A nanobody against a LuxR C-terminal-related transcriptional regulator from Priestia

The nanobody covers a mostly helical surface of this Priestia regulator, where exposed leucines and an isoleucine lie among acidic and basic side chains. All structures here are predicted, and each outcome comes from a computed assessment of the interface rather than an experiment.

Target: MDQTEKLLIGIENVLSIASELVDEVSRLKDVEEECRILKEKLFLKQFSKAEKEVFALALDGHSISEMQEILYKAKDTIKMQRRSILQKLNASSMSEAVQQFKNIS

Starting nanobody: EVQLVESGGGLVQAGGSLRLSCVASGITIDDDLLAWYRQPPGNERDWVATIVGGNTLYADSVKGRFTVSRDNAKNTLYLQMNSLEPEDTATYYCWDATNAIWGQGTLVTVSS

The two are predicted to dock like this:
């Protein structure tokens, strides 16, 4: 076997190992994504439908006034739902609540 | 079985247009708060647009270029993306916030 054939065999071995590593990284990324999805579901499951909508708008940075307009709800209703979210999360602010959700990943 | 399935992503040149679809099955989305998010490569998931009732909201970066809409008869959420820029390259996800359900994502690549 000449030097060219030995080199080609070596290149093939490296490519095979790289392919196996790519497959394993892909599998690990799939598992991580599934875990994140489940954690998000468990986090949000403690909220009512109305609370989930308030939380989604807060996650996107909308003010209580914007939530009032978007959801067609009184300001006091939005504040009550916000308070319920904070109590369920044992959080002192909506910023903290949003950060808890963002830290799930 | 409840799921949201995005489609319509692909490769498009800068200045082009795409329409993304998000079809819901196992639930109806009629009165739900629905949103589009996108995740650029190597970055966090960013909010793009929201629709609830007759109201729509857009991130500043997409205002005037993107339009979110809903067809209740088809149980489908849409995102019309016009004047696409390379910065719009991302995986786009639909979200039903009312039921806390994400779609699987569809990749949009905008080449210069």
């Amino acid at each position: 076997m000449d030097q060219t054939e030995k080199l080609l065999i070596g290149i093939e071995n490296v490519l095979s190992i790289a392919s196996e590593l790519v497959d394993e990284v892909s599998r690990l990324k799939d598992v991580e994504e599934e875990c994140r999805i489940l954690k998000e579901k468990l986090f949000l499951k403690q909220f009512s439908k109305a609370e989930k909508e308030v939380f989604a708008l807060a996650l996107d940075g909308h003010s209580i006034s914007e939530m009032q307009e978007i959801l067609y709800k009184a300001k006091d209703t939005i504040k009550m739902q916000r308070r319920s979210i904070l109590q369920k999360l044992n959080a002192s602010s909506m910023s903290e609540a949003v950060q808890q959700f963002k830290n799930i990943s | 079985e409840v799921q949201l399935v995005e489609s319509g992503g692909g490769l498009v040149q800068a200045g082009g247009s795409l329409r993304l679809s998000c079809v819901a099955s196992g639930i109806t989305i009629d009165d739900d708060l629905l949103a589009w998010y996108r995740q650029p490569p190597g970055n966090e998931r960013d909010w793009v647009a929201t629709i609830v009732g007759g109201n729509t909201l857009y991130a500043d970066s997409v205002k005037g270029r993107f339009t979110v809409s809903r067809d209740n008869a088809k149980n489908t959420l849409y995102l019309q993306m016009n004047s696409l820029e390379p910065e719009d390259t991302a995986t786009y996800y639909c979200w039903d916030a009312t039921n806390a359900i994400w779609g699987q994502g569809t990749l949009v690549t905008v080449s210069s």

Numbering is sequential along each chain and follows no antibody scheme. At the start, the binder's CDR2 lies against target H62 and E69 to L71, its CDR1 meets E53 and L57, and its CDR3 reaches L44, K49, K52 and E53. Framework residues add contacts with target E33, E40, D60 and H62. Each candidate mutates the baseline, the best design so far, and is compared with it.

1. N55→Y changes a CDR2 asparagine that hydrogen-bonds to the backbone of target E69 and I70 and rests against I70. Predicted affinity falls sharply, and the starting design remains the baseline. The candidate has no reliable placement on the target. A compact amide suits exposed backbone at the end of a helix, and a tyrosine ring probably cannot reproduce that close approach.

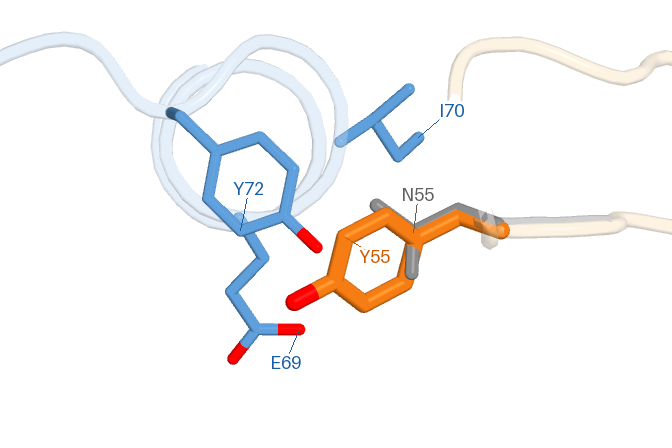
N55→Y overlaid on the baseline's pose near target E69, I70 and Y72, with the old side chain gray, the new one orange and target residues blue. Each close-up shows one of several predicted models, with close polar atoms joined by dashes; a bond that most other predictions lack is treated as absent in the text.

2. G54→D puts a side chain on a CDR2 glycine that has no consistent contact with the target. The candidate is a better predicted binder and becomes the baseline. The aspartate makes no consistent contact either, so the interface does not explain the gain. Replacing a flexible glycine may help hold the loop in shape.

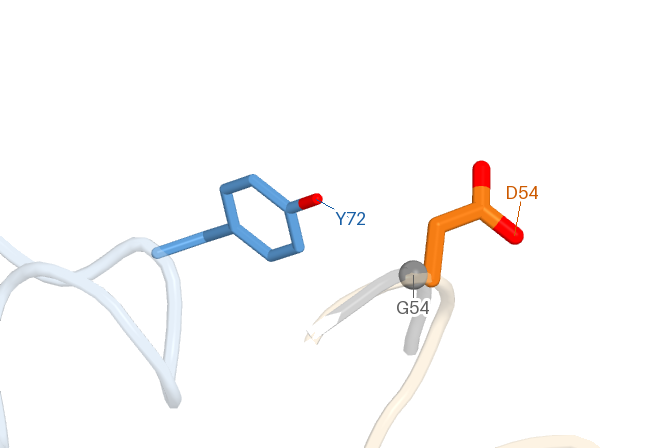
G54→D shown with target Y72.

3. L33→S alters the CDR1 leucine that lies against target E53 and L57. The modelled interaction gets much weaker, and the leucine stays. No dependable complex emerges. Serine is short and polar, and would presumably leave a gap where leucine covers the target's L57 and the aliphatic stem of E53.

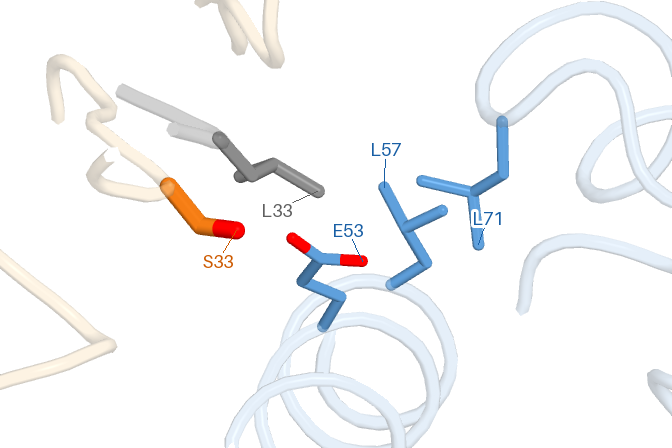
L33→S shown with target E53, L57 and L71.

4. L33→V replaces the same leucine, the partner of target E53 and L57, with a smaller hydrophobic residue. This is a far poorer predicted binder and is set aside. Its position on the target is uncertain. Hydrophobicity alone seems insufficient: valine is a carbon shorter and branches next to the backbone, so it may not reach the surface that leucine covers.

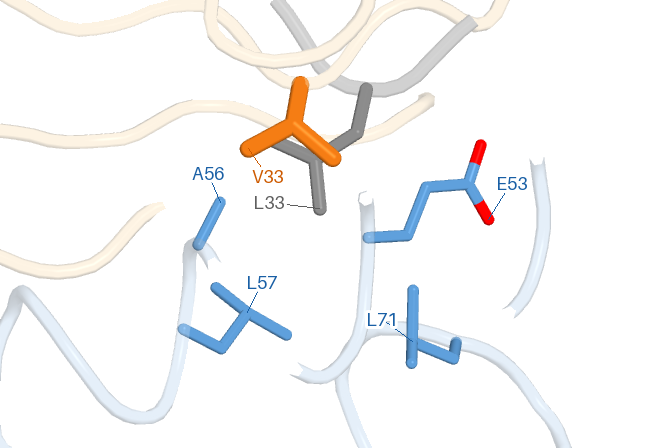
L33→V shown with target E53, A56, L57 and L71.

5. A100→E introduces an acid at a CDR3 alanine that sits against target L44 and K52. Predicted affinity drops steeply, so the baseline keeps alanine. The prediction settles on no trustworthy arrangement. Although the nearby lysine might look like a salt-bridge partner, the space probably suits a methyl group, and a carboxylate would be both crowded and partly cut off from water.

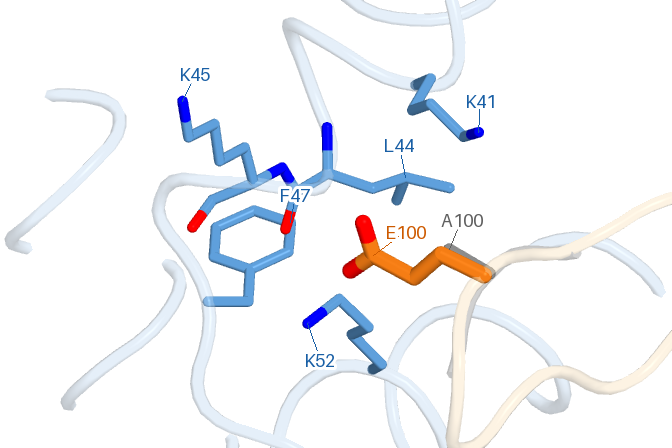
A100→E overlaid on the baseline's pose among target K41, L44, K45, F47 and K52.

6. L33→N tries an amide of roughly leucine's shape at the contact with target E53 and L57. The modelled interaction is far weaker, and the baseline is unchanged. The nanobody cannot be placed with confidence. Together with serine and valine, this suggests that the position needs both leucine's reach and its nonpolar surface.

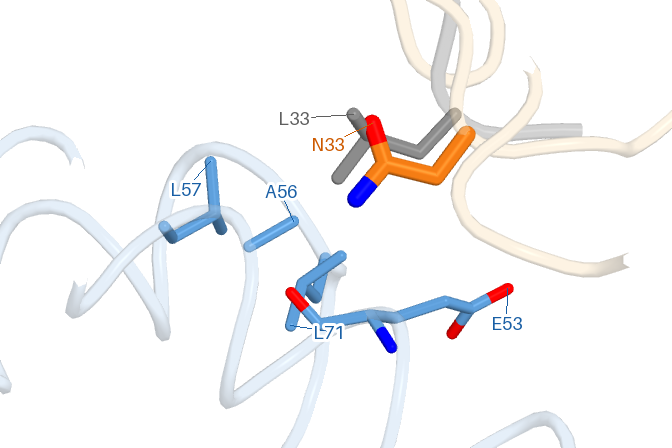
L33→N shown with target E53, A56, L57 and L71.

7. N99→Q lengthens by one methylene a CDR3 asparagine that hydrogen-bonds to target K49. Predicted affinity falls, and the mutation is dropped. The glutamine makes no lasting contact with the target. The amide chemistry is the same, so the likely problem is geometry, with the longer, more flexible side chain no longer presenting its oxygen to the lysine.

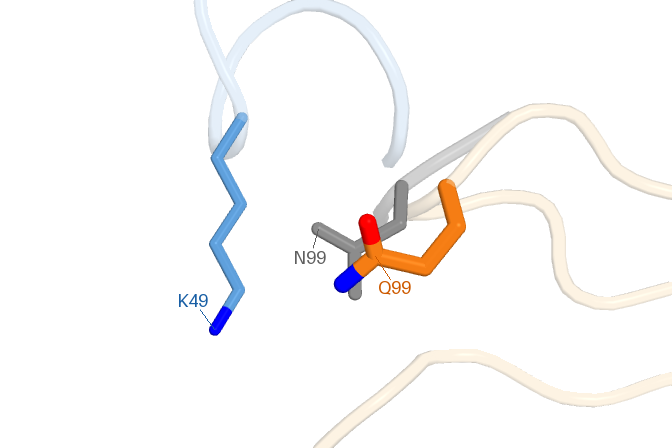
N99→Q shown with target K49.

8. L57→P changes the binder's own L57, a CDR2 residue lying against target H62 and I70. Predicted affinity is essentially unchanged, and the baseline retains leucine. Proline touches the same residues, while framework W47 regains a hydrogen bond to target D60 that the starting design had. A compact nonpolar ring appears to serve about as well as leucine here.

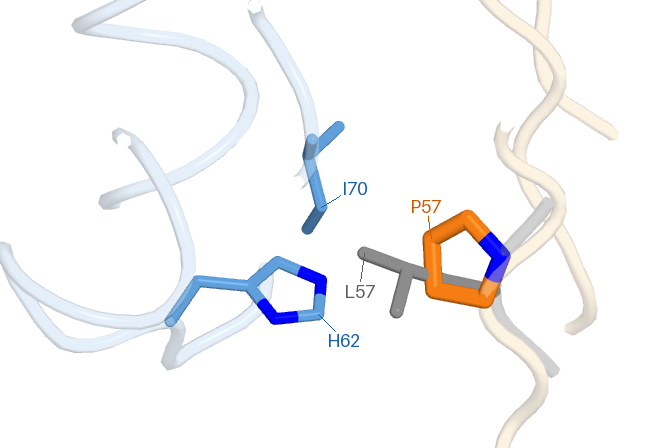
L57→P shown with target H62 and I70.

9. T98→R replaces a CDR3 threonine that nestles against target K49 and E53 and hydrogen-bonds to E53. The candidate is a much poorer predicted binder and is not kept. It yields no convincing binding geometry. Arginine could in principle pair with E53, but it is probably too long for a site fitted by threonine, and it brings positive charge close to K49.

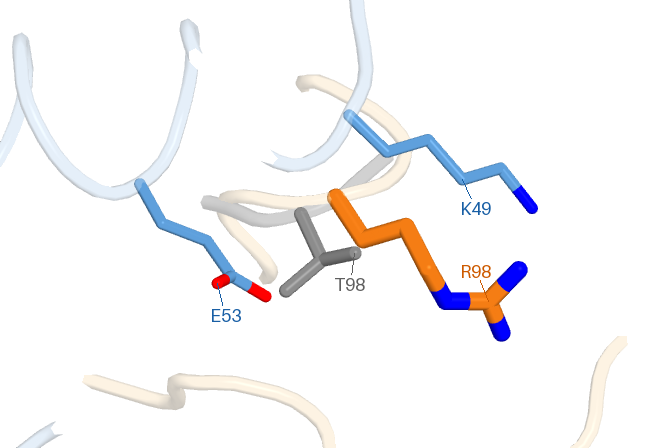
T98→R overlaid on the baseline's pose beside target K49 and E53.

10. A100→D places a shorter acid at the alanine next to target L44 and K52. The modelled interaction weakens greatly, and alanine stays. As with glutamate, no well-defined complex results. Shortening the side chain does not help, which suggests that even aspartate is too bulky or too polar for this spot.

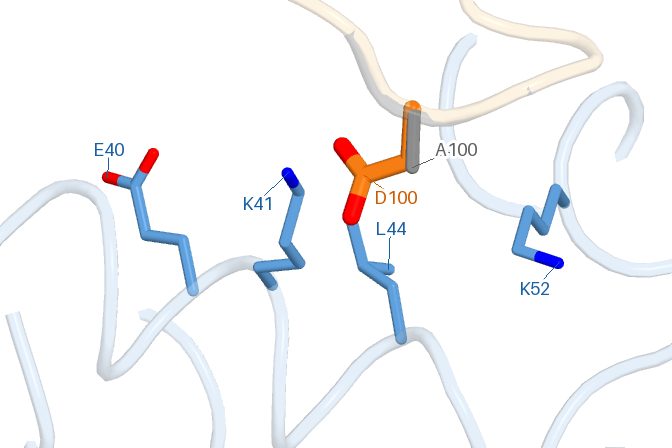
A100→D overlaid on the baseline's pose among target E40, K41, L44 and K52.

11. T50→I mutates a CDR2 threonine in contact with target I70. Predicted affinity falls a long way, leaving the baseline as it is. The binder's placement becomes unreliable. Isoleucine might seem a natural partner for another isoleucine, but it is larger than threonine and lacks the hydroxyl. Crowding is plausible, though the known contact does not establish the cause.

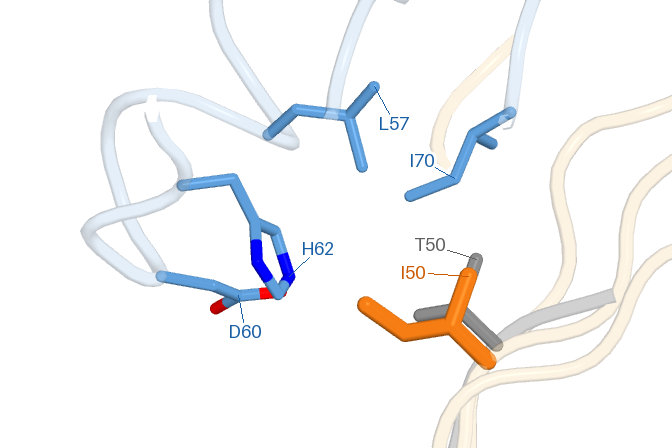
T50→I shown with target L57, D60, H62 and I70.

12. A97→D adds a carboxylate to a CDR3 alanine that only grazes target K52 and A56. The result is a far poorer predicted binder, and it is discarded. There is no credible pose to inspect. A light contact need not mean spare room: aspartate would probably press against the helix and bring negative charge near target E53.

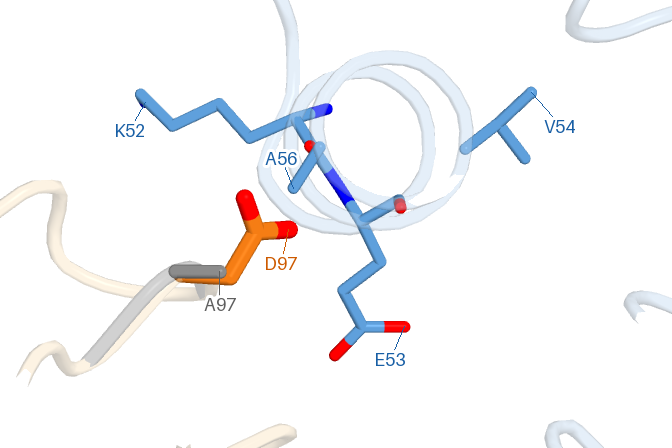
A97→D overlaid on the baseline's pose near target K52, E53, V54 and A56.

13. N99→G removes the side chain that hydrogen-bonds to target K49. The modelled interaction gets weaker, so asparagine is retained. Glycine has no persistent target contact, and neighbouring T98 gains a backbone hydrogen bond to target K52 while losing its packing against E53. Both glycine and glutamine give up the bond to K49, which points to that bond as a useful part of the interface.

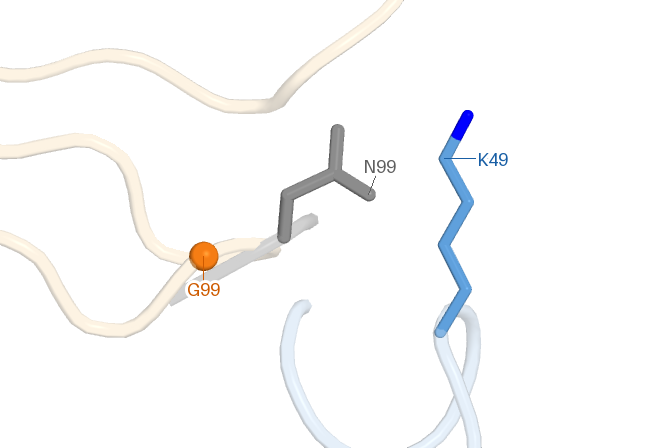
N99→G shown with target K49.

14. W95→Y swaps a CDR3 tryptophan that leans on target L44 for a smaller aromatic residue. Predicted affinity rises, and Y95 joins D54 in the baseline. The tyrosine only brushes L44, so added contact does not account for the improvement. The smaller ring may let CDR3 settle more comfortably against the target.

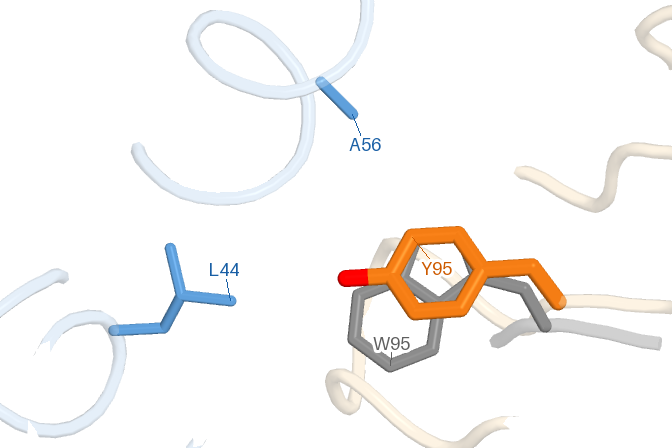
W95→Y shown with target L44 and A56.

15. V52→H changes a CDR2 valine that rests on target I70. The modelled interaction gets stronger, and H52 is carried forward. Histidine hydrogen-bonds to the backbone of I70 and lies against both I70 and L71, and binder L33 now reaches L71 too. Meanwhile, binder N55 loses its bond to the I70 backbone and A100 loses contact with target L44. The imidazole probably suits this helix end because it offers both a flat packing face and a hydrogen-bond donor.

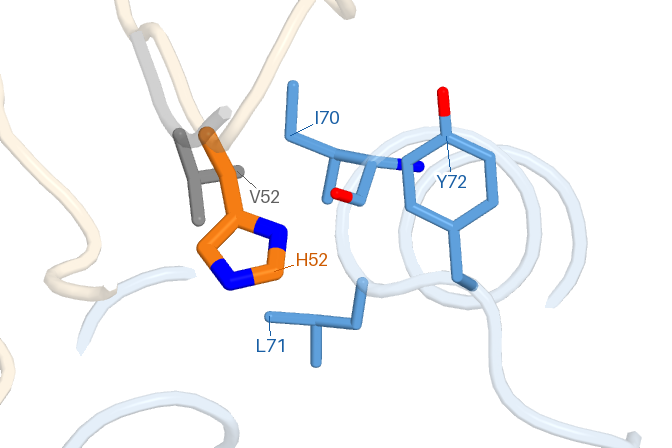
V52→H shown with target I70, L71 and Y72.

16. A100→D is tried on the new baseline, where the alanine touches target K52 but no longer L44. Predicted affinity again drops sharply, and the mutation is left out. The complex is once more poorly defined. Contact with L44 therefore seems not to be the whole explanation, and the close fit against K52 may itself leave no room for an acid.

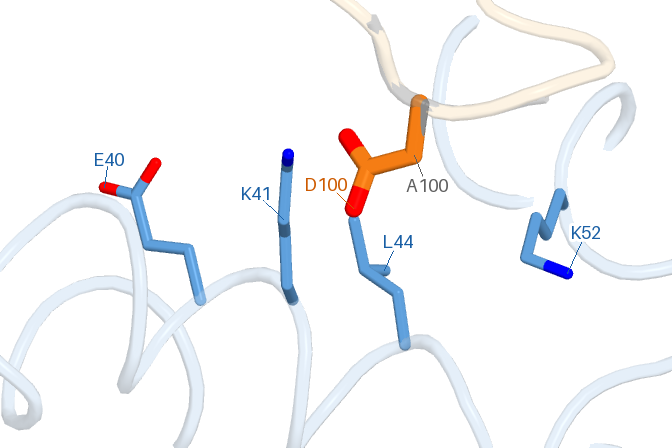
A100→D overlaid on the updated baseline's pose among target E40, K41, L44 and K52.

17. D54→F puts an aromatic ring in place of the CDR2 aspartate, which has no regular partner on the target. The candidate is neither a better nor a poorer predicted binder to any clear degree, so D54 stays. F54 forms a backbone hydrogen bond with target Y72, and binder H52 also comes against Y72, without evident benefit. That such different side chains perform alike suggests the earlier gain owed more to replacing glycine than to adding charge.

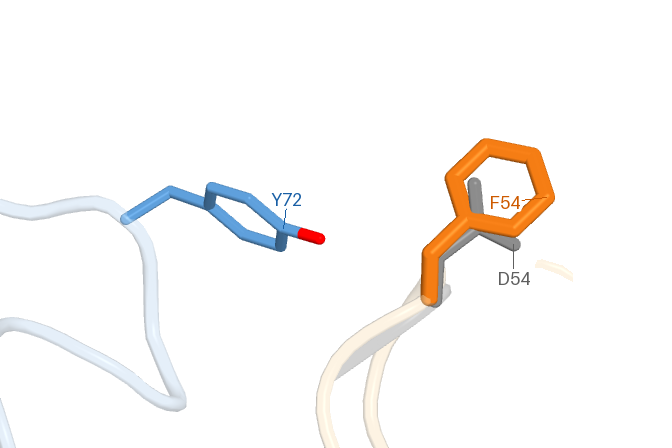
D54→F shown with target Y72.

The best design overall is candidate 15, which carries G54→D/W95→Y/V52→H. It is a far better predicted binder than the starting nanobody, and its interface is modelled with confidence.

Final nanobody: EVQLVESGGGLVQAGGSLRLSCVASGITIDDDLLAWYRQPPGNERDWVATIHGDNTLYADSVKGRFTVSRDNAKNTLYLQMNSLEPEDTATYYCYDATNAIWGQGTLVTVSS

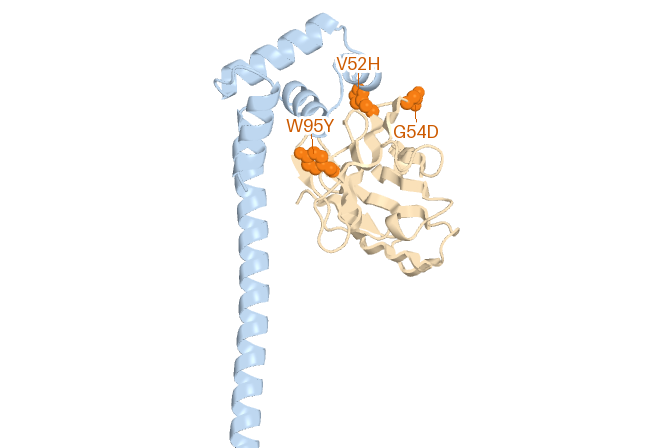
The whole final complex, with the target pale blue, the binder pale orange and the side chains that differ from the start as orange spheres.

For this target, the predictions favor a binder that covers the nonpolar L57, I70 and L71 and adds short, well-placed hydrogen bonds around them. Binder position 33 wants leucine, which spans target E53, L57 and L71. In CDR2, H52 and N55 bond to the backbone of target I70 and E69 respectively, while T50 fits against I70. Binder position 57 accepts leucine or proline, and position 54 does about equally well with aspartate or phenylalanine. Framework Y37 and W47 cover target D60, with W47 also against H62, although these positions remain untested.

In CDR3, the predictions favor tyrosine over tryptophan at 95, alanine at 97 and 100, threonine at 98 to bond with target E53, and asparagine at 99 to bond with K49. They argue against smaller or polar residues at 33, added bulk at 50 and 55, and a longer or absent side chain at 99. Charge at 97, 98 or 100 is also disfavored in every form tried, even with an oppositely charged target residue close by.